The target was a bacterial HTH merR-type domain-containing protein.

Target sequence: MAISGSPKKIAQDIADGYQSLTPPGLKQYSAQDLKTILSVLQLVRREIRQIQIPLEDILLIKAKNVKLSRLNQAEMVLRSYCRKKRILL

Starting nanobody, numbered sequentially along the chain: EVQLVESGGGLVQPGGSLRLSCAASGFPIRLFGMAWFRQAPGKEREFVAESRLYGDPDYGASVVGRFTMSRDDSKNTVYLQMNSLRAEDTAVYYCAANVDPRNRGRADYWGQGTLVTVSS

In silico complex, binder last:
């Protein structure tokens, strides 16, 4: 497997802004690795979405939403890449 | 309201050990990367360690192998175990949350700091 270390760390790094997915970067991954990345993106997104923040904590809500937005964007890039390459997810 | 409260600082001899704690409130620590920074007099704030929910902690080059960061999610607290302390480790140590990946010297939330002095 080309994924180094914990697969969930990839999704965490994306959510936290330490990396993003790009079509050139995705070329290094096998079809199985891409399925694993999709799975951990969805898992980490679910975990973050479940964190309840009081409505008055505007900065915390923004920070949570930024993380969710990064994960959503990464999934869109990954799915578009797989569609173009005819990789079944 | 986010609050980060450090404790455990003090005076210690070279070669000694000290354990810092940072209690967080207002958010669960699994939402953000939690980090330790330090600032020595006349110097810029320096990254010490970061712990996120998944993966091993990251450490600054000056402390790797001597410092260990850990977390206790049930107490919403992170720790910094400092071993083999040296005079250059003297600094105010800060707990931080939501570290900026583009500039590791910045984070959204900061504690007030705890002073560690390493001196004979």
């Amino acid at each position: 497997m080309a994924i180094s270390g914990s697969p969930k760390k990839i999704a965490q790094d994306i959510a936290d802004g330490y990396q993003s997915l790009t079509p050139p970067g995705l070329k290094q991954y096998s079809a199985q690795d891409l399925k694993t990345i999709l799975s951990v993106l969805q898992l980490v997104r679910r975990e973050i979405r479940q964190i309840q923040i009081p409505l008055e904590d505007i900065l915390l809500i923004k920070a949570k939403n930024v993380k969710l937005s990064r994960l959503n964007q990464a999934e869109m890039v990954l799915r578009s890449y797989c569609r173009k390459k005819r990789i079944l997810l | 309201e986010v609050q980060l409260v450090e404790s455990g600082g003090g005076l210690v001899q070279p070669g000694g050990s000290l354990r810092l704690s940072c209690a967080a409130s207002g958010f669960p620590i699994r939402l953000f990367g939690m980090a330790w920074f330090r600032q020595a007099p006349g110097k810029e704030r320096e990254f010490v360690a970061e712990s996120r929910l998944y993966g091993d902690p990251d450490y600054g080059a000056s402390v790797v192998g001597r410092f260990t960061m850990s977390r206790d999610d049930s107490k919403n607290t992170v720790y910094l175990q400092m071993n083999s302390l040296r005079a250059e480790d003297t600094a105010v140590y800060y707990c931080a949350a939501n570290v900026d990946p583009r500039n590791r010297g910045r984070a959204d939330y900061w504690g007030q700091g705890t002073l560690v002095t390493v001196s004979s």

All structures and binding changes here were computed predictions, not laboratory measurements.

## Step 1: positions 26, 54 and 109

The model suggested that mutating the binder's glycine 26 to aspartate, tyrosine 54 to arginine and tyrosine 109 to aspartate left affinity far below that of the starting design. No reliable pose emerged. In CDR2, Tyr54 had rested against target Lys8, Lys9 and Gln12 and hydrogen-bonded to Glu47, so arginine may have been repelled by the lysines. Both aspartates also put charge where the binder had met target Leu60.

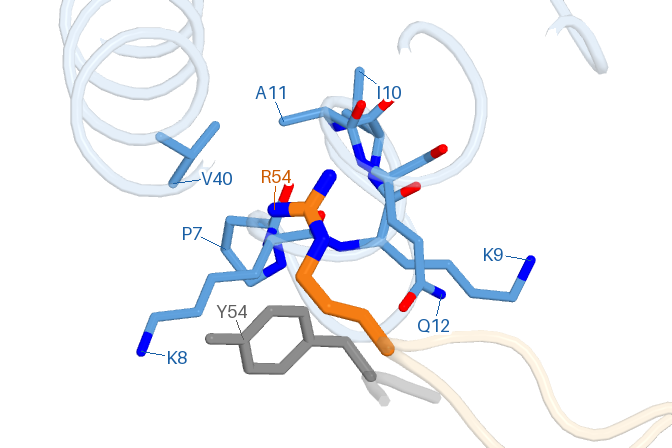
Tyrosine 54 to arginine, overlaid on the earlier pose near target Lys8, Lys9 and Gln12, with the old side chain gray, the new one orange and target residues blue. These views use one predicted model apiece and draw its polar contacts as dashes; the text counts only contacts that most of the models share.

## Step 2: positions 28, 32 and 54

Proline 28 to leucine, phenylalanine 32 to tyrosine and tyrosine 54 to lysine together seemed, in the model, strongly unfavorable to binding. The complex was not confidently placed. In CDR1, Pro28 had contacted target Ile51, while Phe32 lay against target Leu60, Ala63 and Lys67, a largely nonpolar surface that may not suit a hydroxyl. Position 54 again brought positive charge toward the target's lysines.

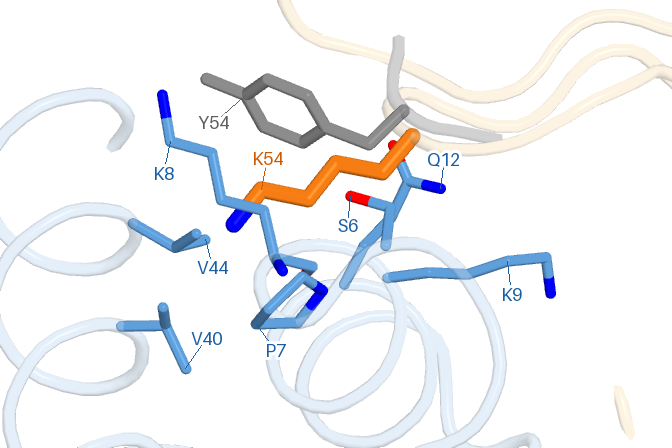
Tyrosine 54 to lysine, overlaid on the earlier pose near target Lys8, Lys9 and Gln12.

## Step 3: positions 28, 31 and 55

In simulations, the variant with proline 28 to asparagine, leucine 31 to phenylalanine and glycine 55 to proline was predicted to bind far less favorably than the current lead. Its position was uncertain. Leu31 had sat against target Ile51 and Lys67, where a ring might not fit, and proline may have strained CDR2 beside target Lys9.

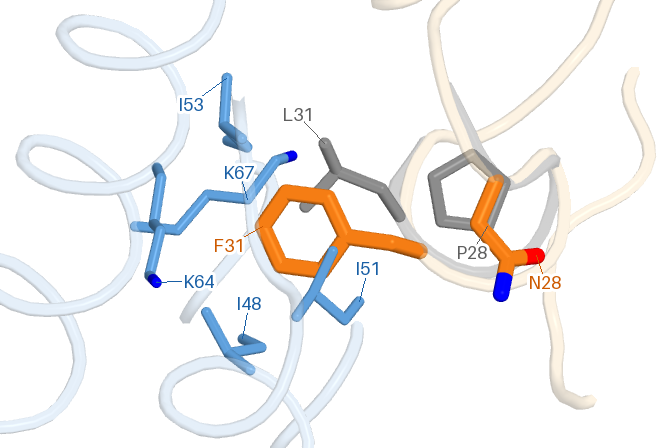
Leucine 31 to phenylalanine and proline 28 to asparagine, near target Ile51 and Lys67.

## Step 4: positions 52, 54 and 98

The model indicated that arginine 52 to histidine, tyrosine 54 to threonine and asparagine 98 to aspartate left affinity much lower. No dependable pose formed. Arg52 had made salt bridges with target Asp13 and Asp16, which a shorter, mostly neutral histidine would struggle to keep. Threonine also removed the ring at 54, while Asn98 in CDR3 had only grazed the target.

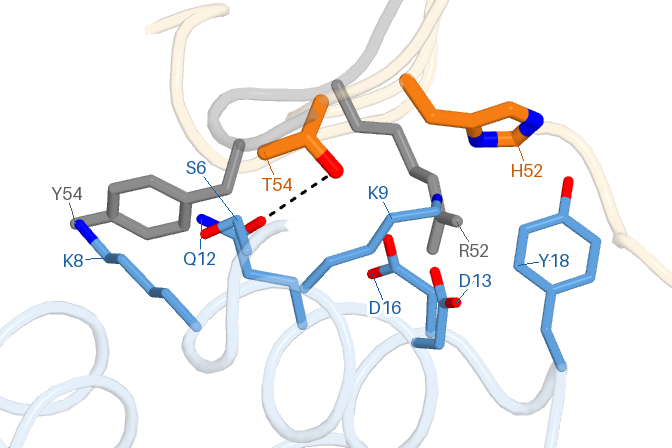
Arginine 52 to histidine and tyrosine 54 to threonine, near target Gln12, Asp13 and Asp16.

## Step 5: positions 31, 52 and 104

Leucine 31 to phenylalanine, arginine 52 to tyrosine and arginine 104 to methionine were predicted to be highly unfavorable to binding. The model could not settle on a complex. Arg104 had merely brushed target Tyr18, so the likelier causes were the charge lost at 52 and the bulk added at 31.

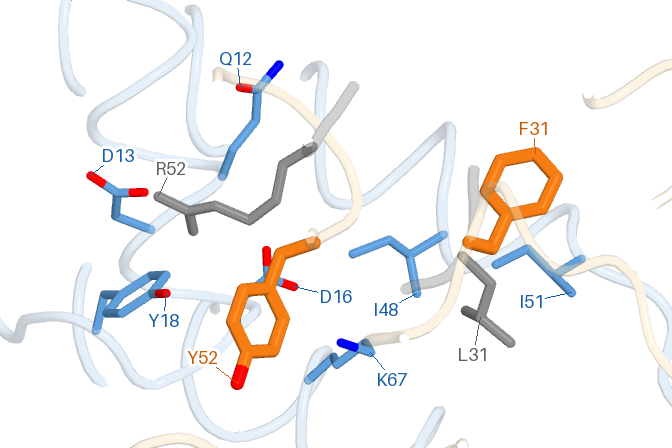
Arginine 52 to tyrosine and leucine 31 to phenylalanine, near target Asp13, Asp16 and Ile51.

## Step 6: positions 54, 98 and 99

The variant with tyrosine 54 to isoleucine, asparagine 98 to aspartate and valine 99 to isoleucine was predicted to bind more favorably, and it became the current lead. The pose shifted. Ile54 lacked tyrosine's bond to target Glu47 but reached the nonpolar Leu43 and Val44. Asp98 hydrogen-bonded to target Tyr18, and Ile99 lightly touched target Leu60 and Ala63.

The binder's Leu53 gained contact with target Glu47 and Ile48, while its Tyr109 left target Leu60. Added nonpolar contact and the Asp98 bond may both have helped.

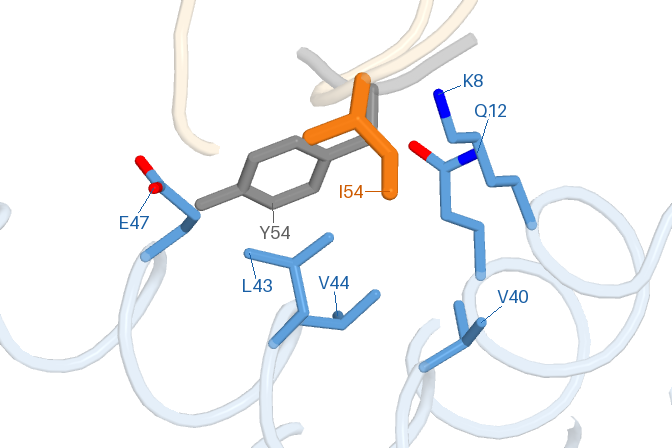
Tyrosine 54 to isoleucine, with the old binder overlaid on the new pose, near target Leu43, Val44 and Glu47.

## Step 7: positions 28, 30 and 52

The model suggested that proline 28 to glycine, arginine 30 to isoleucine and arginine 52 to phenylalanine left affinity far lower. No trustworthy pose remained. In the current lead, Arg30 paired with target Glu47 and Arg52 with target Asp13 and Asp16, and neither replacement could form a salt bridge. Glycine may also have loosened CDR1.

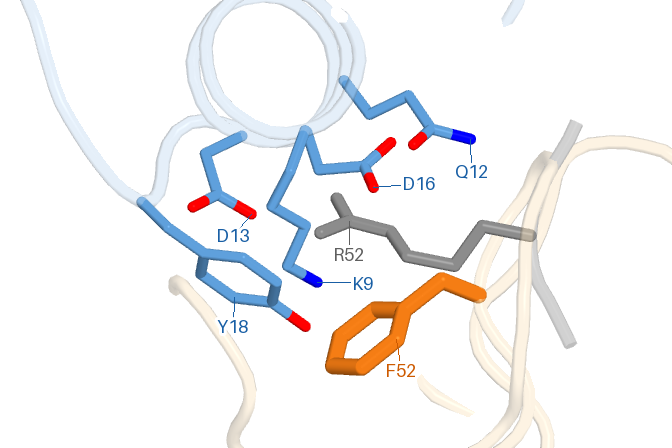
Arginine 52 to phenylalanine, near target Gln12, Asp13 and Asp16.

## Step 8: positions 52, 54 and 98

Arginine 52 to tyrosine, isoleucine 54 to valine and aspartate 98 to isoleucine appeared, in the model, very unfavorable to binding. The placement was unreliable. The mutations removed the charge facing the target's aspartates, shortened the side chain against its Leu43 and Val44, and eliminated the group that had bonded to its Tyr18.

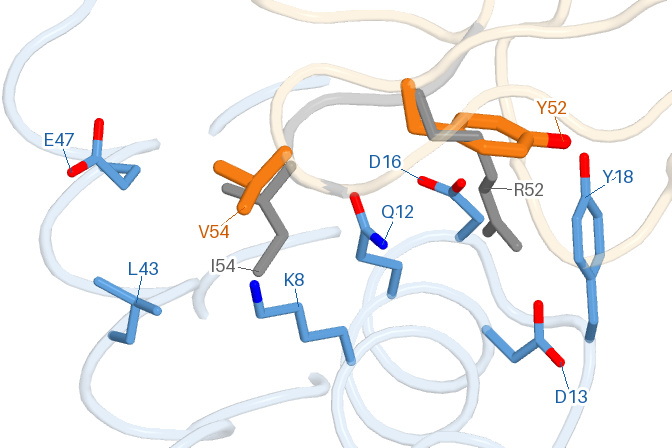
Isoleucine 54 to valine and arginine 52 to tyrosine, overlaid on the earlier pose near target Asp13, Asp16 and Leu43.

## Step 9: positions 30, 53 and 55

In simulations, the variant with arginine 30 to lysine, leucine 53 to phenylalanine and glycine 55 to serine was predicted to bind less favorably than the current lead. Lys30 kept the salt bridge to target Glu47, Phe53 traded target Ile48 for Val44, and Ser55 met target Lys9 and Gln12. Arg52 lost its hydrogen bond to the backbone of target Gln12. The larger ring may have unsettled CDR2, though the contacts did not identify a cause.

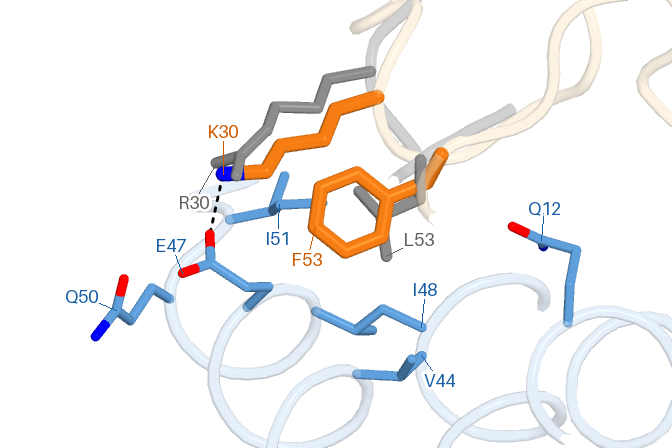
Leucine 53 to phenylalanine and arginine 30 to lysine, near target Val44, Glu47 and Ile48.

## Step 10: positions 26, 53 and 109

The model indicated that glycine 26 to glutamine, leucine 53 to arginine and tyrosine 109 to valine reduced affinity sharply. It found no convincing pose. Gly26 and Tyr109 had made little or no steady contact, which pointed tentatively to position 53, where a long, charged side chain replaced leucine against target Ile48.

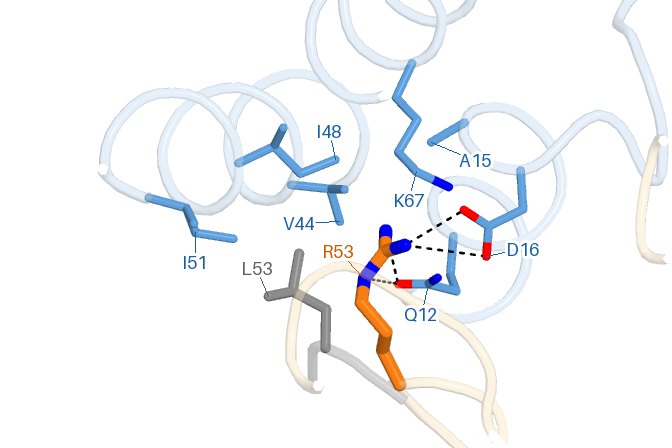
Leucine 53 to arginine, near target Gln12, Val44 and Ile48.

## Step 11: positions 27, 31 and 101

Phenylalanine 27 to leucine, leucine 31 to proline and proline 101 to leucine were computed to be strongly unfavorable to binding. The pose was uncertain. Phe27 had covered target Leu60, Leu31 had nestled among target Ile48, Ile51, Lys64 and Lys67, and Pro101 had met target Ala63 and Val66. Adding one proline and removing another may have reshaped both loops.

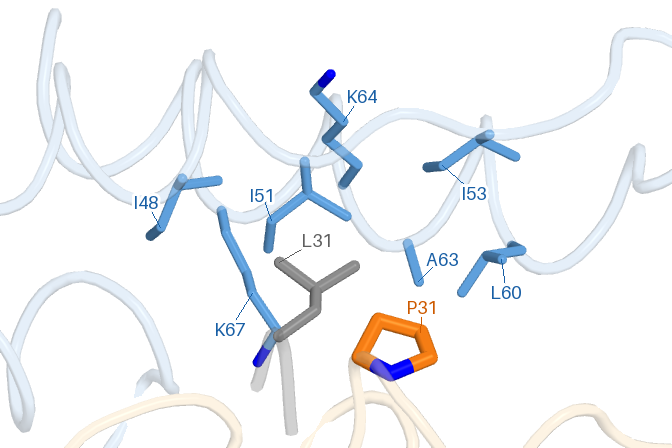
Leucine 31 to proline, near target Ile48, Ile51, Lys64 and Lys67.

## Step 12: positions 28, 53 and 101

The variant with proline 28 to valine, leucine 53 to tryptophan and proline 101 to isoleucine was expected, from the simulations, to bind much less favorably. No clear arrangement emerged. Tryptophan may have been too large beside target Glu47 and Ile48, and both interface prolines lost their backbone restraint.

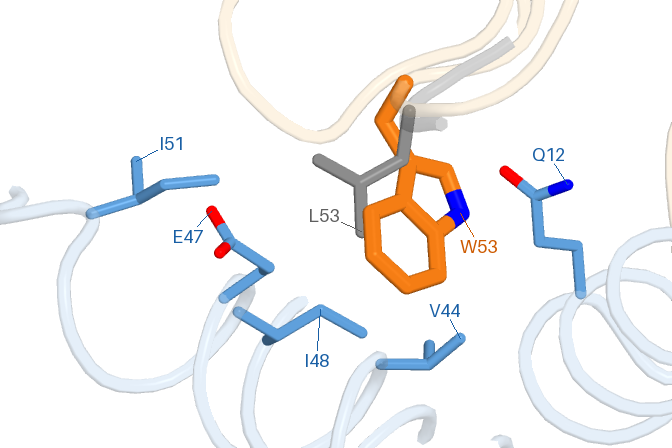
Leucine 53 to tryptophan, overlaid on the earlier pose near target Glu47 and Ile48.

## Step 13: positions 27, 54 and 105

The model suggested that phenylalanine 27 to isoleucine, isoleucine 54 to glutamine and glycine 105 to isoleucine left affinity far lower. In a shifted pose, Ile27 still touched target Leu60 and Ile105 made no lasting contact. Gln54 hydrogen-bonded to target Gln12 but gave up Lys8, Leu43 and Val44, and Arg30 lost its salt bridge to target Glu47. The polar contact apparently did not make up for these losses.

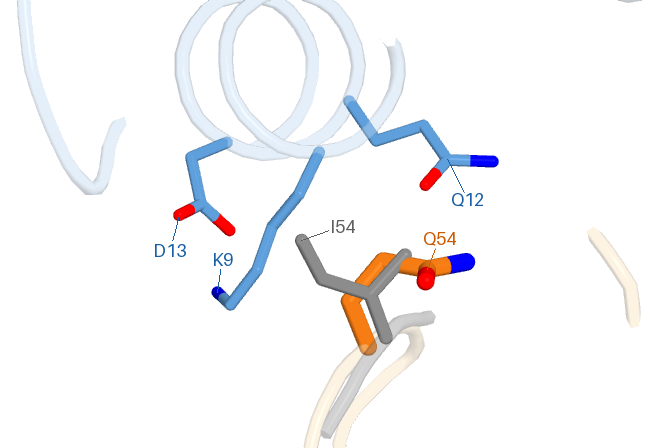
Isoleucine 54 to glutamine, with the old binder overlaid on the new pose, near target Lys9, Gln12 and Asp13.

## Step 14: positions 54, 55 and 99

Isoleucine 54 to tyrosine, glycine 55 to serine and isoleucine 99 to valine seemed, in the model, favorable to binding, and the variant became the current lead. The pose moved again. The restored Tyr54 lay along target Lys8, Lys9 and Gln12 and bonded to Glu47. Ser55 leaned on target Lys9, and Val99 grazed target Tyr18.

Glu50 gained a hydrogen bond to target Tyr18, Leu31 a backbone bond to target Lys67, and Val2 contact with target Leu60. These gains may have outweighed Arg52's loss of target Asp16 and Gln12.

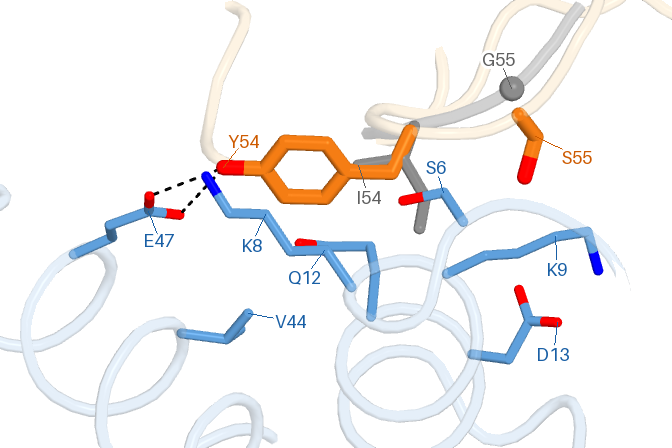
Isoleucine 54 to tyrosine and glycine 55 to serine, with the old binder overlaid on the new pose, near target Lys8, Lys9 and Glu47.

## Step 15: positions 31, 52 and 102

In simulations, the variant with leucine 31 to phenylalanine, arginine 52 to isoleucine and arginine 102 to glutamate was predicted to bind far less favorably. It could not be placed with confidence. Arg102 had no stable contact, so suspicion fell on the lost salt bridge from Arg52 to target Asp13 and on crowding at 31, beside target Lys64 and Lys67.

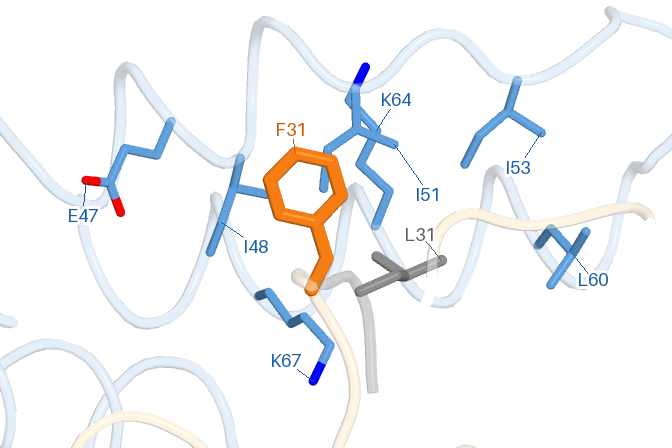
Leucine 31 to phenylalanine, overlaid on the earlier pose near target Ile51, Lys64 and Lys67.

## Step 16: positions 32, 54 and 100

The model indicated that phenylalanine 32 to leucine, tyrosine 54 to phenylalanine and aspartate 100 to proline left affinity much lower. Leu32 kept target Leu60 but lost Ala63, and Phe54 lost target Lys9 and the hydrogen bond to Glu47. Pro100 made new contact with target Asp16 and Tyr18, possibly displacing the binder's Glu50, whose bond to Tyr18 disappeared. No single mutation could be blamed.

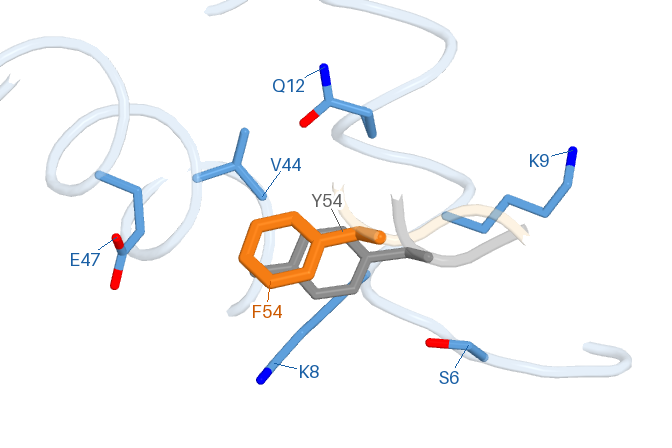
Tyrosine 54 to phenylalanine, near target Lys8, Gln12 and Glu47.

## Final design and preferences

The best design was the lead from step 14: EVQLVESGGGLVQPGGSLRLSCAASGFPIRLFGMAWFRQAPGKEREFVAESRLYSDPDYGASVVGRFTMSRDDSKNTVYLQMNSLRAEDTAVYYCAADVDPRNRGRADYWGQGTLVTVSS

It differed from the start only by asparagine 98 to aspartate and glycine 55 to serine, yet was predicted to bind far better, with a moderately confident interface. Neither mutation was tested alone, and Asp98 was not among the final pose's main contacts, so its role remained unclear.

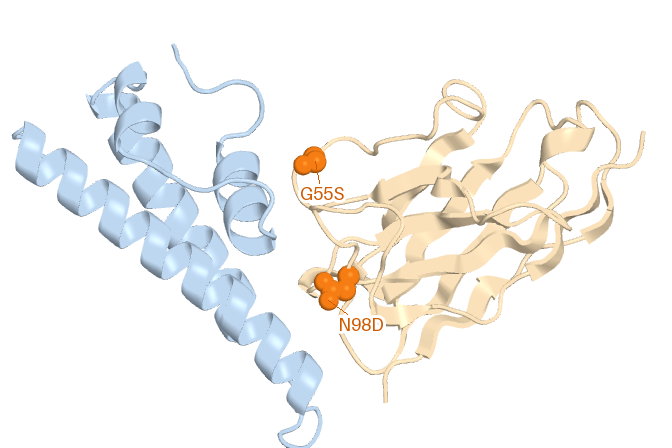
The final complex, with the target pale blue, the binder pale orange and side chains that differ from the start as orange spheres.

Because mutations always came in groups, the target's preferences were inferred. In CDR2, the predictions favored arginine at 52 facing target Asp13, leucine at 53, and tyrosine at 54 beside target Lys8, Lys9 and Glu47, with serine at 55. Isoleucine at 54 was an alternative in a shifted pose. The binder's Arg30 paired with target Glu47, and its Glu50 and Pro101 engaged target Tyr18. Nonpolar CDR1 side chains carried the other side of the interface: Phe27 and Phe32 on target Leu60, Pro28 on target Ile51, and Leu31 against target Lys64 and Lys67.

The predictions favored keeping these positions and Asp98, and avoiding uncharged residues at 52, positive charge at 54, larger side chains at 31 and 53, and replacement of the prolines at 28 and 101.